The starting design is an antibody Fv that sits against a lysine-rich, largely helical surface of its target, an HTH arsR-type domain-containing protein from Bacillus. All structures and binding effects here come from computation, not measurement.

Target: MTNVFHMEPNEFERISEILRVLAHPVRLRIVHQLIKKKFLNVSELQQFLSMPQSTVSQHLSKLKTHKVVAYERKGLEVFYRVDNEKVKQTLKILTC

Starting design: VH: EVQLVESGGGLVQPGGSLRLSCAASGLISDDYWMSWVRQAPGKGLEWVSVFYDENDKKNADSVKGRFTISRDNSKNTLYLQMNSLRAEDTAVYYCARLEPFTDKEVWGQGTTVTVSS VL: DIQMTQSPSSLSASVGDRVTITCRASQSISKYLNWYQQKPGKAPKLLIYAASSLQSGVPSRFSGSGSGTDFTLTISSLQPEDFAIYYCQEFSGGSSLGTFGPGTKVDIK

This is the structural model for those sequences.
Amino acid sequence: MTNVFHMEPNEFERISEILRVLAHPVRLRIVHQLIKKKFLNVSELQQFLSMPQSTVSQHLSKLKTHKVVAYERKGLEVFYRVDNEKVKQTLKILTC
Amino acid sequence: EVQLVESGGGLVQPGGSLRLSCAASGLISDDYWMSWVRQAPGKGLEWVSVFYDENDKKNADSVKGRFTISRDNSKNTLYLQMNSLRAEDTAVYYCARLEPFTDKEVWGQGTTVTVSS
Amino acid sequence: DIQMTQSPSSLSASVGDRVTITCRASQSISKYLNWYQQKPGKAPKLLIYAASSLQSGVPSRFSGSGSGTDFTLTISSLQPEDFAIYYCQEFSGGSSLGTFGPGTKVDIK
């Protein structure tokens, strides 16, 4: 209740973008695995999800662009994670 | 609230074996990370082993090849099998449960392992 | 491997003092640093996760800051129950609990 009275209109635009990006079964699965495993590269996600690398990379790009996932370069590899606490709580609610 | 209770500590000679148990009052399913963390007398904390699921377990380098973490879901119990014990393994051993979605942690009270001739 | 250092190793302070403890990582760990409090004979208690997020039930006098390699735990007004050892822990590896710092002991003056 408290947050409704203190939310700016641009906050609803950002929330809408996050929900729109999450509204895809593959992206939901990617986000879920990243929360459970904390820190994965594309190879590991491909293995856990049993999907082609190109498919995983395309969806990661969308998640990254909309800042649903964060990433960090470690040597020659890029690792992804979910830092957004609201996304983590949303996935917990939806997957329990 | 989930509570964790460790047991199985004691005095053992170098080269000996012990099995630690961590009994949980709640779920320790694949939705939680289960781990062992130890603290040598007068020293800091050291991560020892973590159980993510049956296919994803990890040991610290200091215990690789000697310690094996396992979980029995029917008993809500985490185990640490410790073989080839050394004096430097002397410590209080804590069991901990981490919930990845919330970053909440629950810790046990610890069980003491003393490796001495 | 990431090495963690803490400073000071110990300090003495009076109730009501502002206390600052620092933690340094040997390489960037972004914001993935936890702070724990441990009292004698007790298990560690998580105070702060992700450098600055206060764990549920932890008093607001505790705060954390920092990113990259340098991190700070601050107790704004020290209380009698705050005399303990404080550990930082990096949590940047994803598949492990990570490395703890050596600890900072906070004693009564």

Binder residues are marked HC (heavy chain) or LC (light chain) and numbered sequentially along each chain. Unmarked residues belong to the target.

In CDR-H3, HC F101 nestles among H32, I35, K36, L91 and K92, while HC D103 forms salt bridges with K38 and K88, and HC E99 with K92. HC W33 lies along K36 to K38, and HC D53 and HC D56 pair with K37. LC Y32 rests on R81 and D83.

## Variant 1: HC Y52Q

Q: HC Y52, in CDR-H2, only grazes K37. Is HC Y52Q predicted to give the target a stronger partner than the starting design?

A: Yes, a stronger partner. Glutamine also just grazes K37, so the local contacts do not explain the gain. It may be indirect, since HC P100 now meets I35 and makes a backbone hydrogen bond to K88. This variant becomes the parent sequence, the best design so far and the basis for comparison.

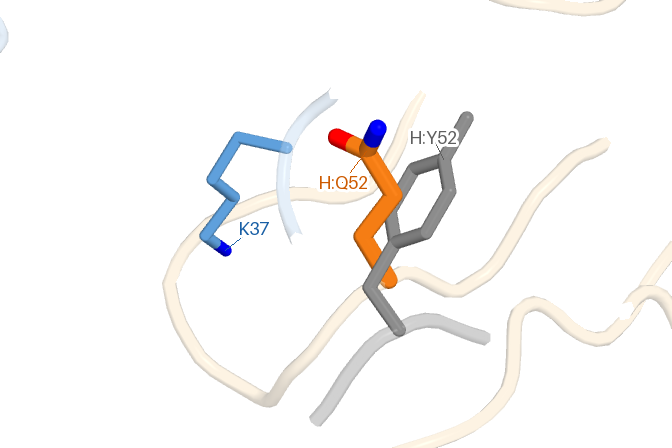
HC Y52Q beside K37, with the old side chain gray, the new one orange and the target blue. Only one of the repeated predictions is pictured each time, with dashes for its possible hydrogen bonds; the discussion ignores those that don't recur across predictions.

## Variant 2: HC D103Y

Q: HC D103 bridges K38 and K88, close to the like-charged E85. Is HC D103Y expected to harm or help the complex?

A: To harm it greatly. No reliable pose emerges. Losing the salt bridges and adding a bulky ring probably outweighs any relief from repulsion by E85.

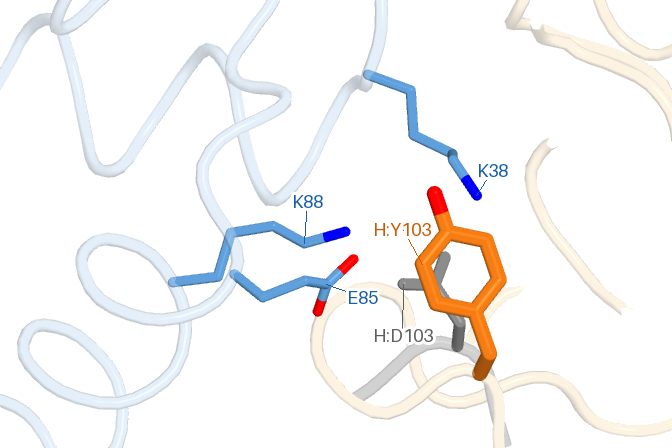
HC D103Y laid onto the earlier pose, with K38, E85 and K88.

## Variant 3: HC D56S and HC F101P

Q: HC D56 pairs with K37 from CDR-H2, and HC F101 fills the patch around I35 and L91. Which prediction fits HC D56S with HC F101P: better, worse or tie?

A: Far worse, with no dependable placement on the target. A charge and an aromatic ring go together, and proline may distort CDR-H3, so the blame cannot be divided.

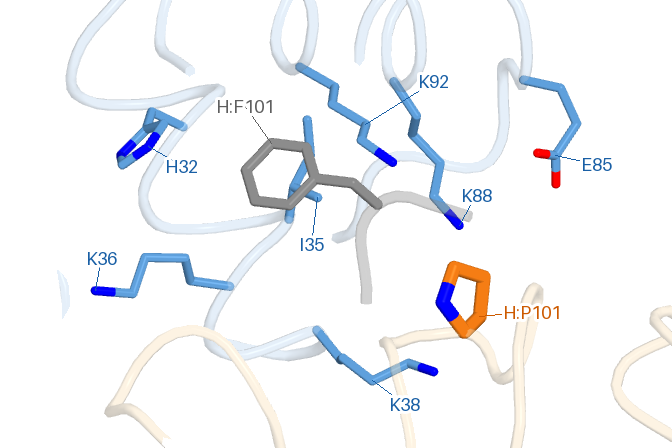
HC F101P laid onto the earlier pose, near H32, I35, K36 and K92.

## Variant 4: HC F101L

Q: The HC F101 ring touches H32, I35, K36, L91 and K92. Does HC F101L make a stronger predicted partner than the parent sequence?

A: No, a much weaker one, and its pose is uncertain. Leucine is still hydrophobic, which suggests that this patch also needs the size or flat shape of the ring.

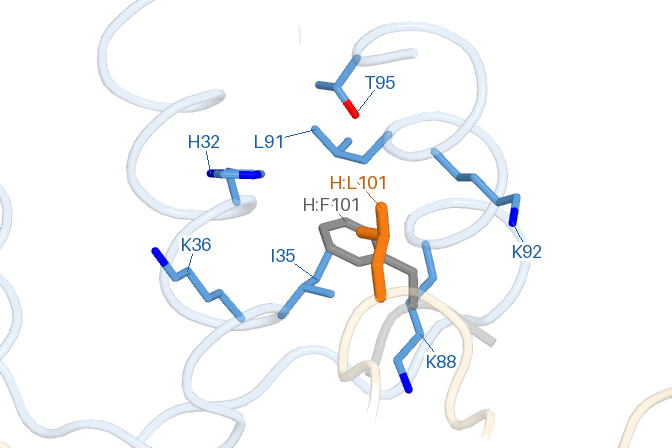
HC F101L among H32, I35, K36, L91 and K92.

## Variant 5: HC D31E and HC F101L

Q: HC D31, in CDR-H1, forms a salt bridge with K36, which also borders HC F101. Is HC D31E with HC F101L harmful or helpful to the modelled complex?

A: Very harmful. Again no binding pose can be trusted. HC F101L was enough to cause this alone, so little can be learned about the longer acid.

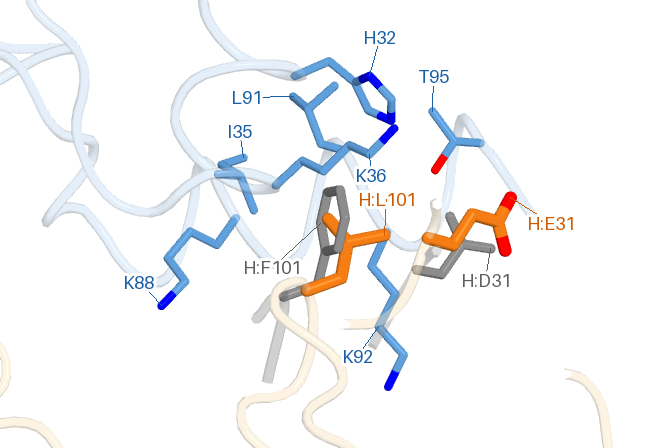
The HC F101L and HC D31E variant, with H32, I35, K36, L91 and K92.

## Variant 6: LC Y49F

Q: The framework residue LC Y49 leans on E85. Should the prediction for LC Y49F be tagged better, worse or tie?

A: Tie. Phenylalanine leans on E85 as well, so the hydroxyl appears dispensable. The parent sequence keeps its tyrosine.

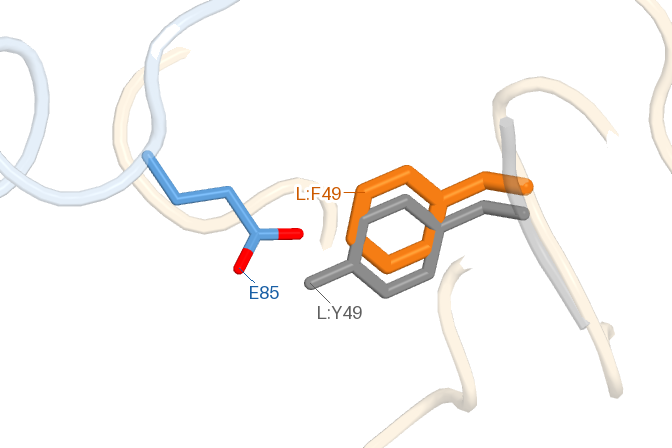
LC Y49F next to E85.

## Variant 7: LC F91S

Q: In the parent sequence, LC F91 of CDR-L3 brushes R81. Is LC F91S expected to give the target a stronger partner?

A: No, a roughly equivalent one. The serine backbone hydrogen-bonds to R81, and LC Y49 gains a hydrogen bond to E85. These may offset the lost ring, or the ring may contribute little. The replacement is not kept.

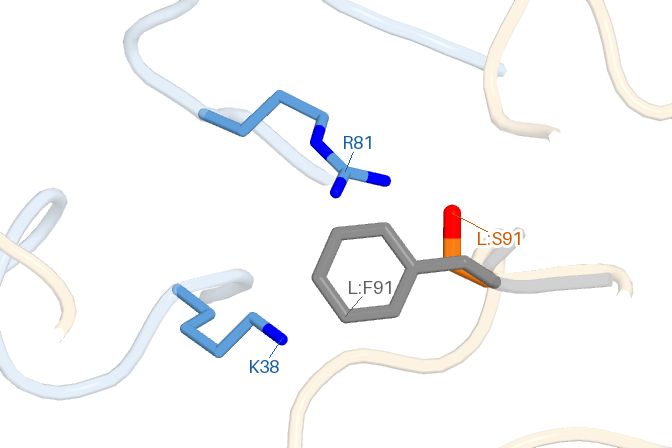
LC F91S with K38 and R81.

## Variant 8: HC L98P

Q: HC L98, in CDR-H3, rests against K38. Does HC L98P harm or help the predicted complex?

A: It harms it severely, leaving no convincing pose. Proline restricts the backbone and removes an amide hydrogen, which could misshape the loop that presents HC F101 and HC D103.

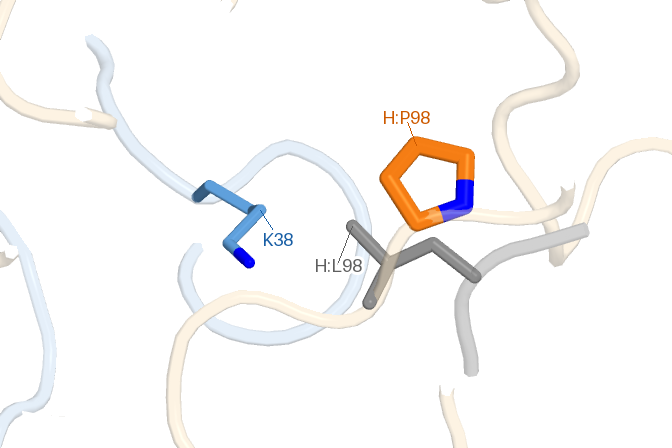
HC L98P laid onto the earlier pose, beside K38.

## Variant 9: HC F101L and HC D103E

Q: HC F101 covers the I35 and L91 patch, and HC D103 pairs with K38 and K88. Is HC F101L with HC D103E computed to be better, worse or a tie?

A: Much worse, and the binder cannot be placed reliably. Glutamate keeps the charge but does not rescue HC F101L. Whether it would be tolerated alone remains unknown.

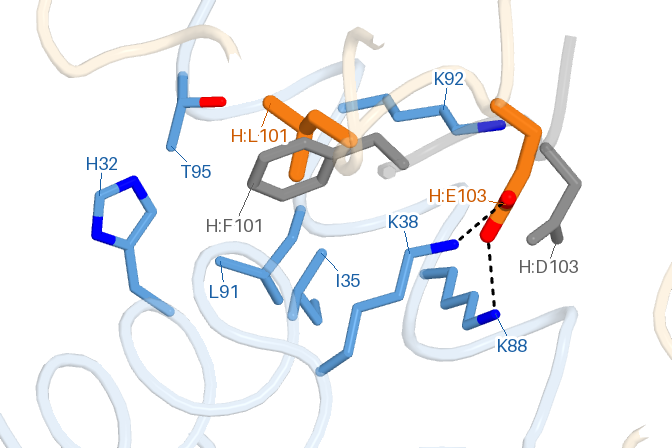
HC F101L and HC D103E with I35, K38, K88, L91 and K92.

## Variant 10: HC D31Q and LC G94F

Q: HC D31 pairs with K36, while LC G94 in CDR-L3 skims K37 and F39. Do HC D31Q and LC G94F make a stronger predicted partner?

A: No, about an equal one. Glutamine gives up the salt bridge and just reaches C96, while phenylalanine settles against K74. A loss and a gain may cancel, or both may be minor. Neither replacement is carried forward.

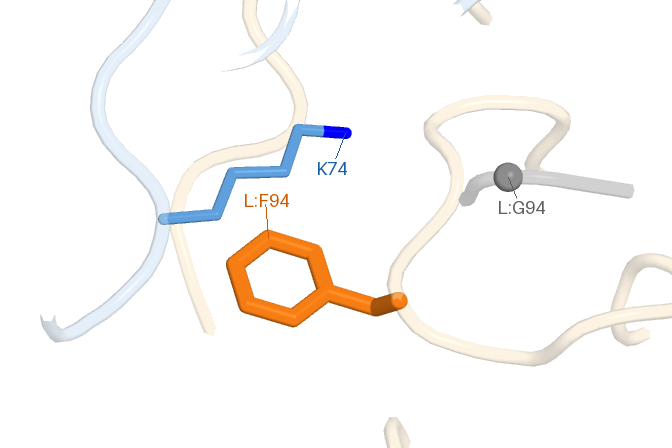
LC G94F near K74, with the old binder laid onto the new pose.

## Variant 11: LC S92M

Q: LC S92, in CDR-L3, hydrogen-bonds to K74 through its backbone. Is LC S92M harmful or helpful to the computed complex?

A: Helpful. Methionine lies against F39, its backbone bonds to R81, and LC S30 meets E72. The flexible, nonpolar side chain plausibly suits the F39 ring, and the gain comes even though HC P100 loses its contacts with I35 and K88. The parent sequence now carries HC Y52Q and LC S92M.

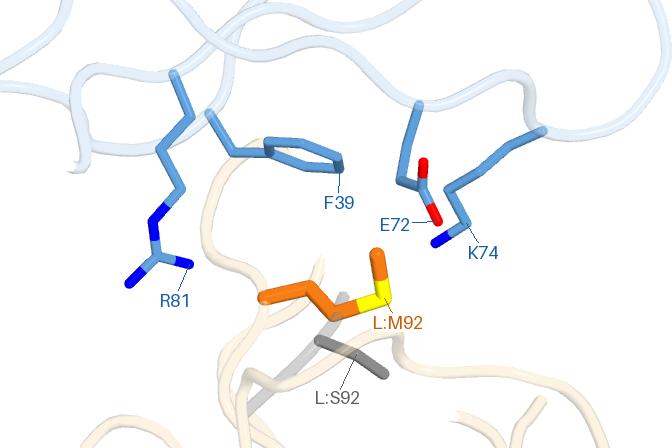
LC S92M with F39, E72, K74 and R81.

## Variant 12: HC D103P

Q: HC D103 still holds K38 and K88. Which tag suits the prediction for HC D103P: better, worse or tie?

A: Worse by a wide margin, with no credible pose. Proline may bend the loop, but tyrosine also fares badly here, so the lost salt bridges are the simplest shared explanation.

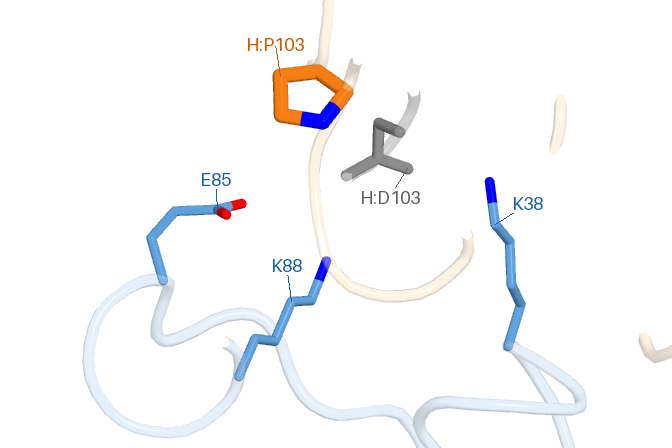
HC D103P with K38, E85 and K88.

## Variant 13: HC P100Y

Q: HC P100, in CDR-H3, sits against K36. Does HC P100Y offer a stronger modelled partner than the parent sequence?

A: No, a far weaker one. Tyrosine contacts I35 and K36, its backbone bonds to K38, and HC D53 gains a salt bridge with K36. However, HC F101 loses K36, HC T102 loses K92, and LC M92 loses its bond to R81. Proline probably holds the loop in a shape that serves the wider interface.

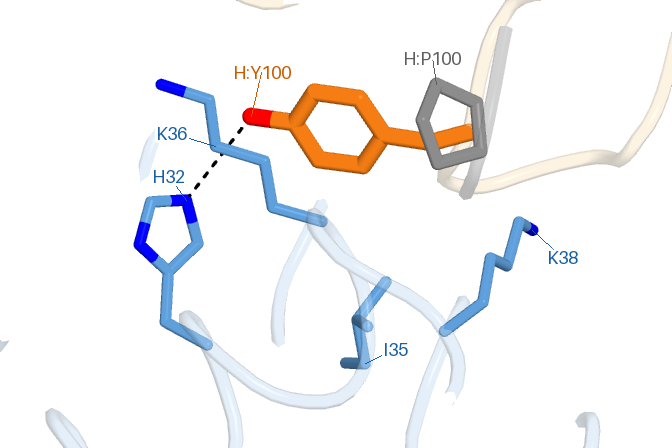
HC P100Y with H32, I35, K36 and K38.

## Variant 14: LC Y32W

Q: LC Y32, in CDR-L1, lies on R81 and D83 and hydrogen-bonds to D83. Is LC Y32W predicted to be harmful or helpful?

A: Harmful. Tryptophan keeps that packing and extends to E72, but hydrogen-bonds to E72 instead of D83. LC K31 loses D83 and LC M92 loses F39, although HC W33 reaches F39 and the LC G93 backbone bonds to K74. The larger ring seems to push the light chain out of a better fit.

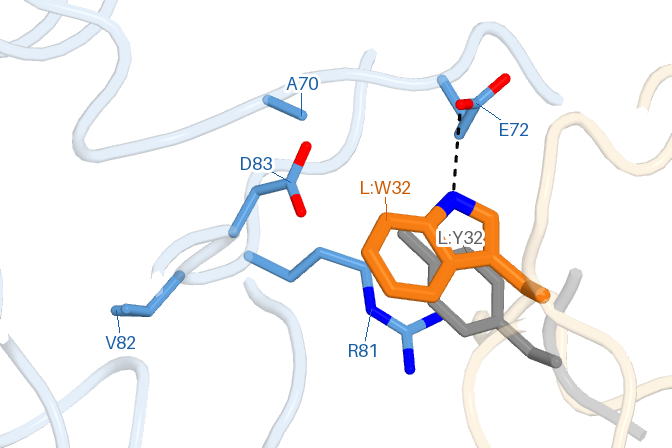
LC Y32W with E72, R81 and D83.

## Variant 15: HC D56L and HC L98Y

Q: HC D56 forms a salt bridge with K37, and HC L98 now scarcely reaches K38. Is the prediction for HC D56L with HC L98Y better, worse or a tie?

A: Better. Leucine lies along K37, and tyrosine both presses against K38 and hydrogen-bonds to it. HC Q52 gains contact with K36 and a hydrogen bond to K37, and HC N55 meets F48, while LC K31 loses its packing against D83. A closer fit around the lysines may repay the lost salt bridge, though neither replacement can be credited alone. Both are kept.

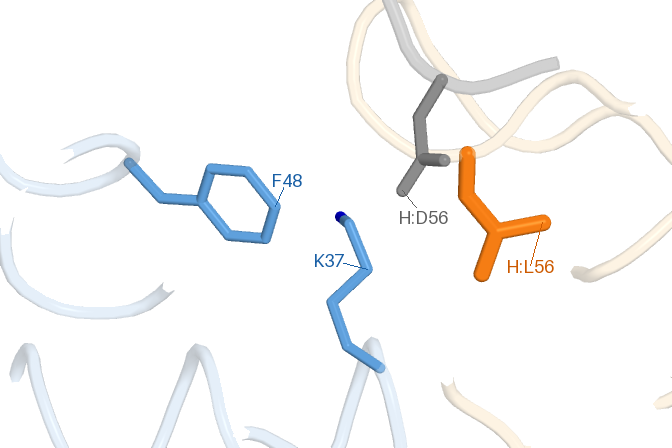
HC D56L with K37 and F48.

## The resulting design

The best design overall combines HC Y52Q, HC D56L, HC L98Y and LC S92M. It is predicted to bind far better than the starting design, with a confidently modelled interface.

Final design: VH: EVQLVESGGGLVQPGGSLRLSCAASGLISDDYWMSWVRQAPGKGLEWVSVFQDENLKKNADSVKGRFTISRDNSKNTLYLQMNSLRAEDTAVYYCARYEPFTDKEVWGQGTTVTVSS VL: DIQMTQSPSSLSASVGDRVTITCRASQSISKYLNWYQQKPGKAPKLLIYAASSLQSGVPSRFSGSGSGTDFTLTISSLQPEDFAIYYCQEFMGGSSLGTFGPGTKVDIK

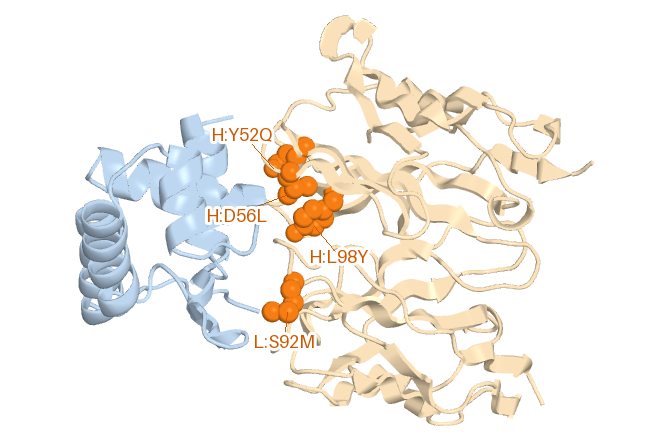
The whole final complex, with the target pale blue, the binder pale orange and side chains that differ from the start as orange spheres.

## What this target wants

The predictions favor a CDR-H3 with phenylalanine at HC 101 for the patch around I35 and L91, aspartate at HC 103 for K38 and K88, and proline at HC 100. Around K36 to K38, they favor glutamine at HC 52 and, as a pair, leucine at HC 56 with tyrosine at HC 98. Lysines offer hydrocarbon stems as well as charged tips, so their partners need not all be acidic. On the light chain, the preferences are methionine at LC 92 against F39 and tyrosine at LC 32 against R81 and D83, while LC 49 and LC 91 appear more forgiving.

The predictions argue against shrinking the HC 101 ring, removing the HC 103 charge, putting proline at HC 98, trading the HC 100 proline for tyrosine, or enlarging LC 32 to tryptophan.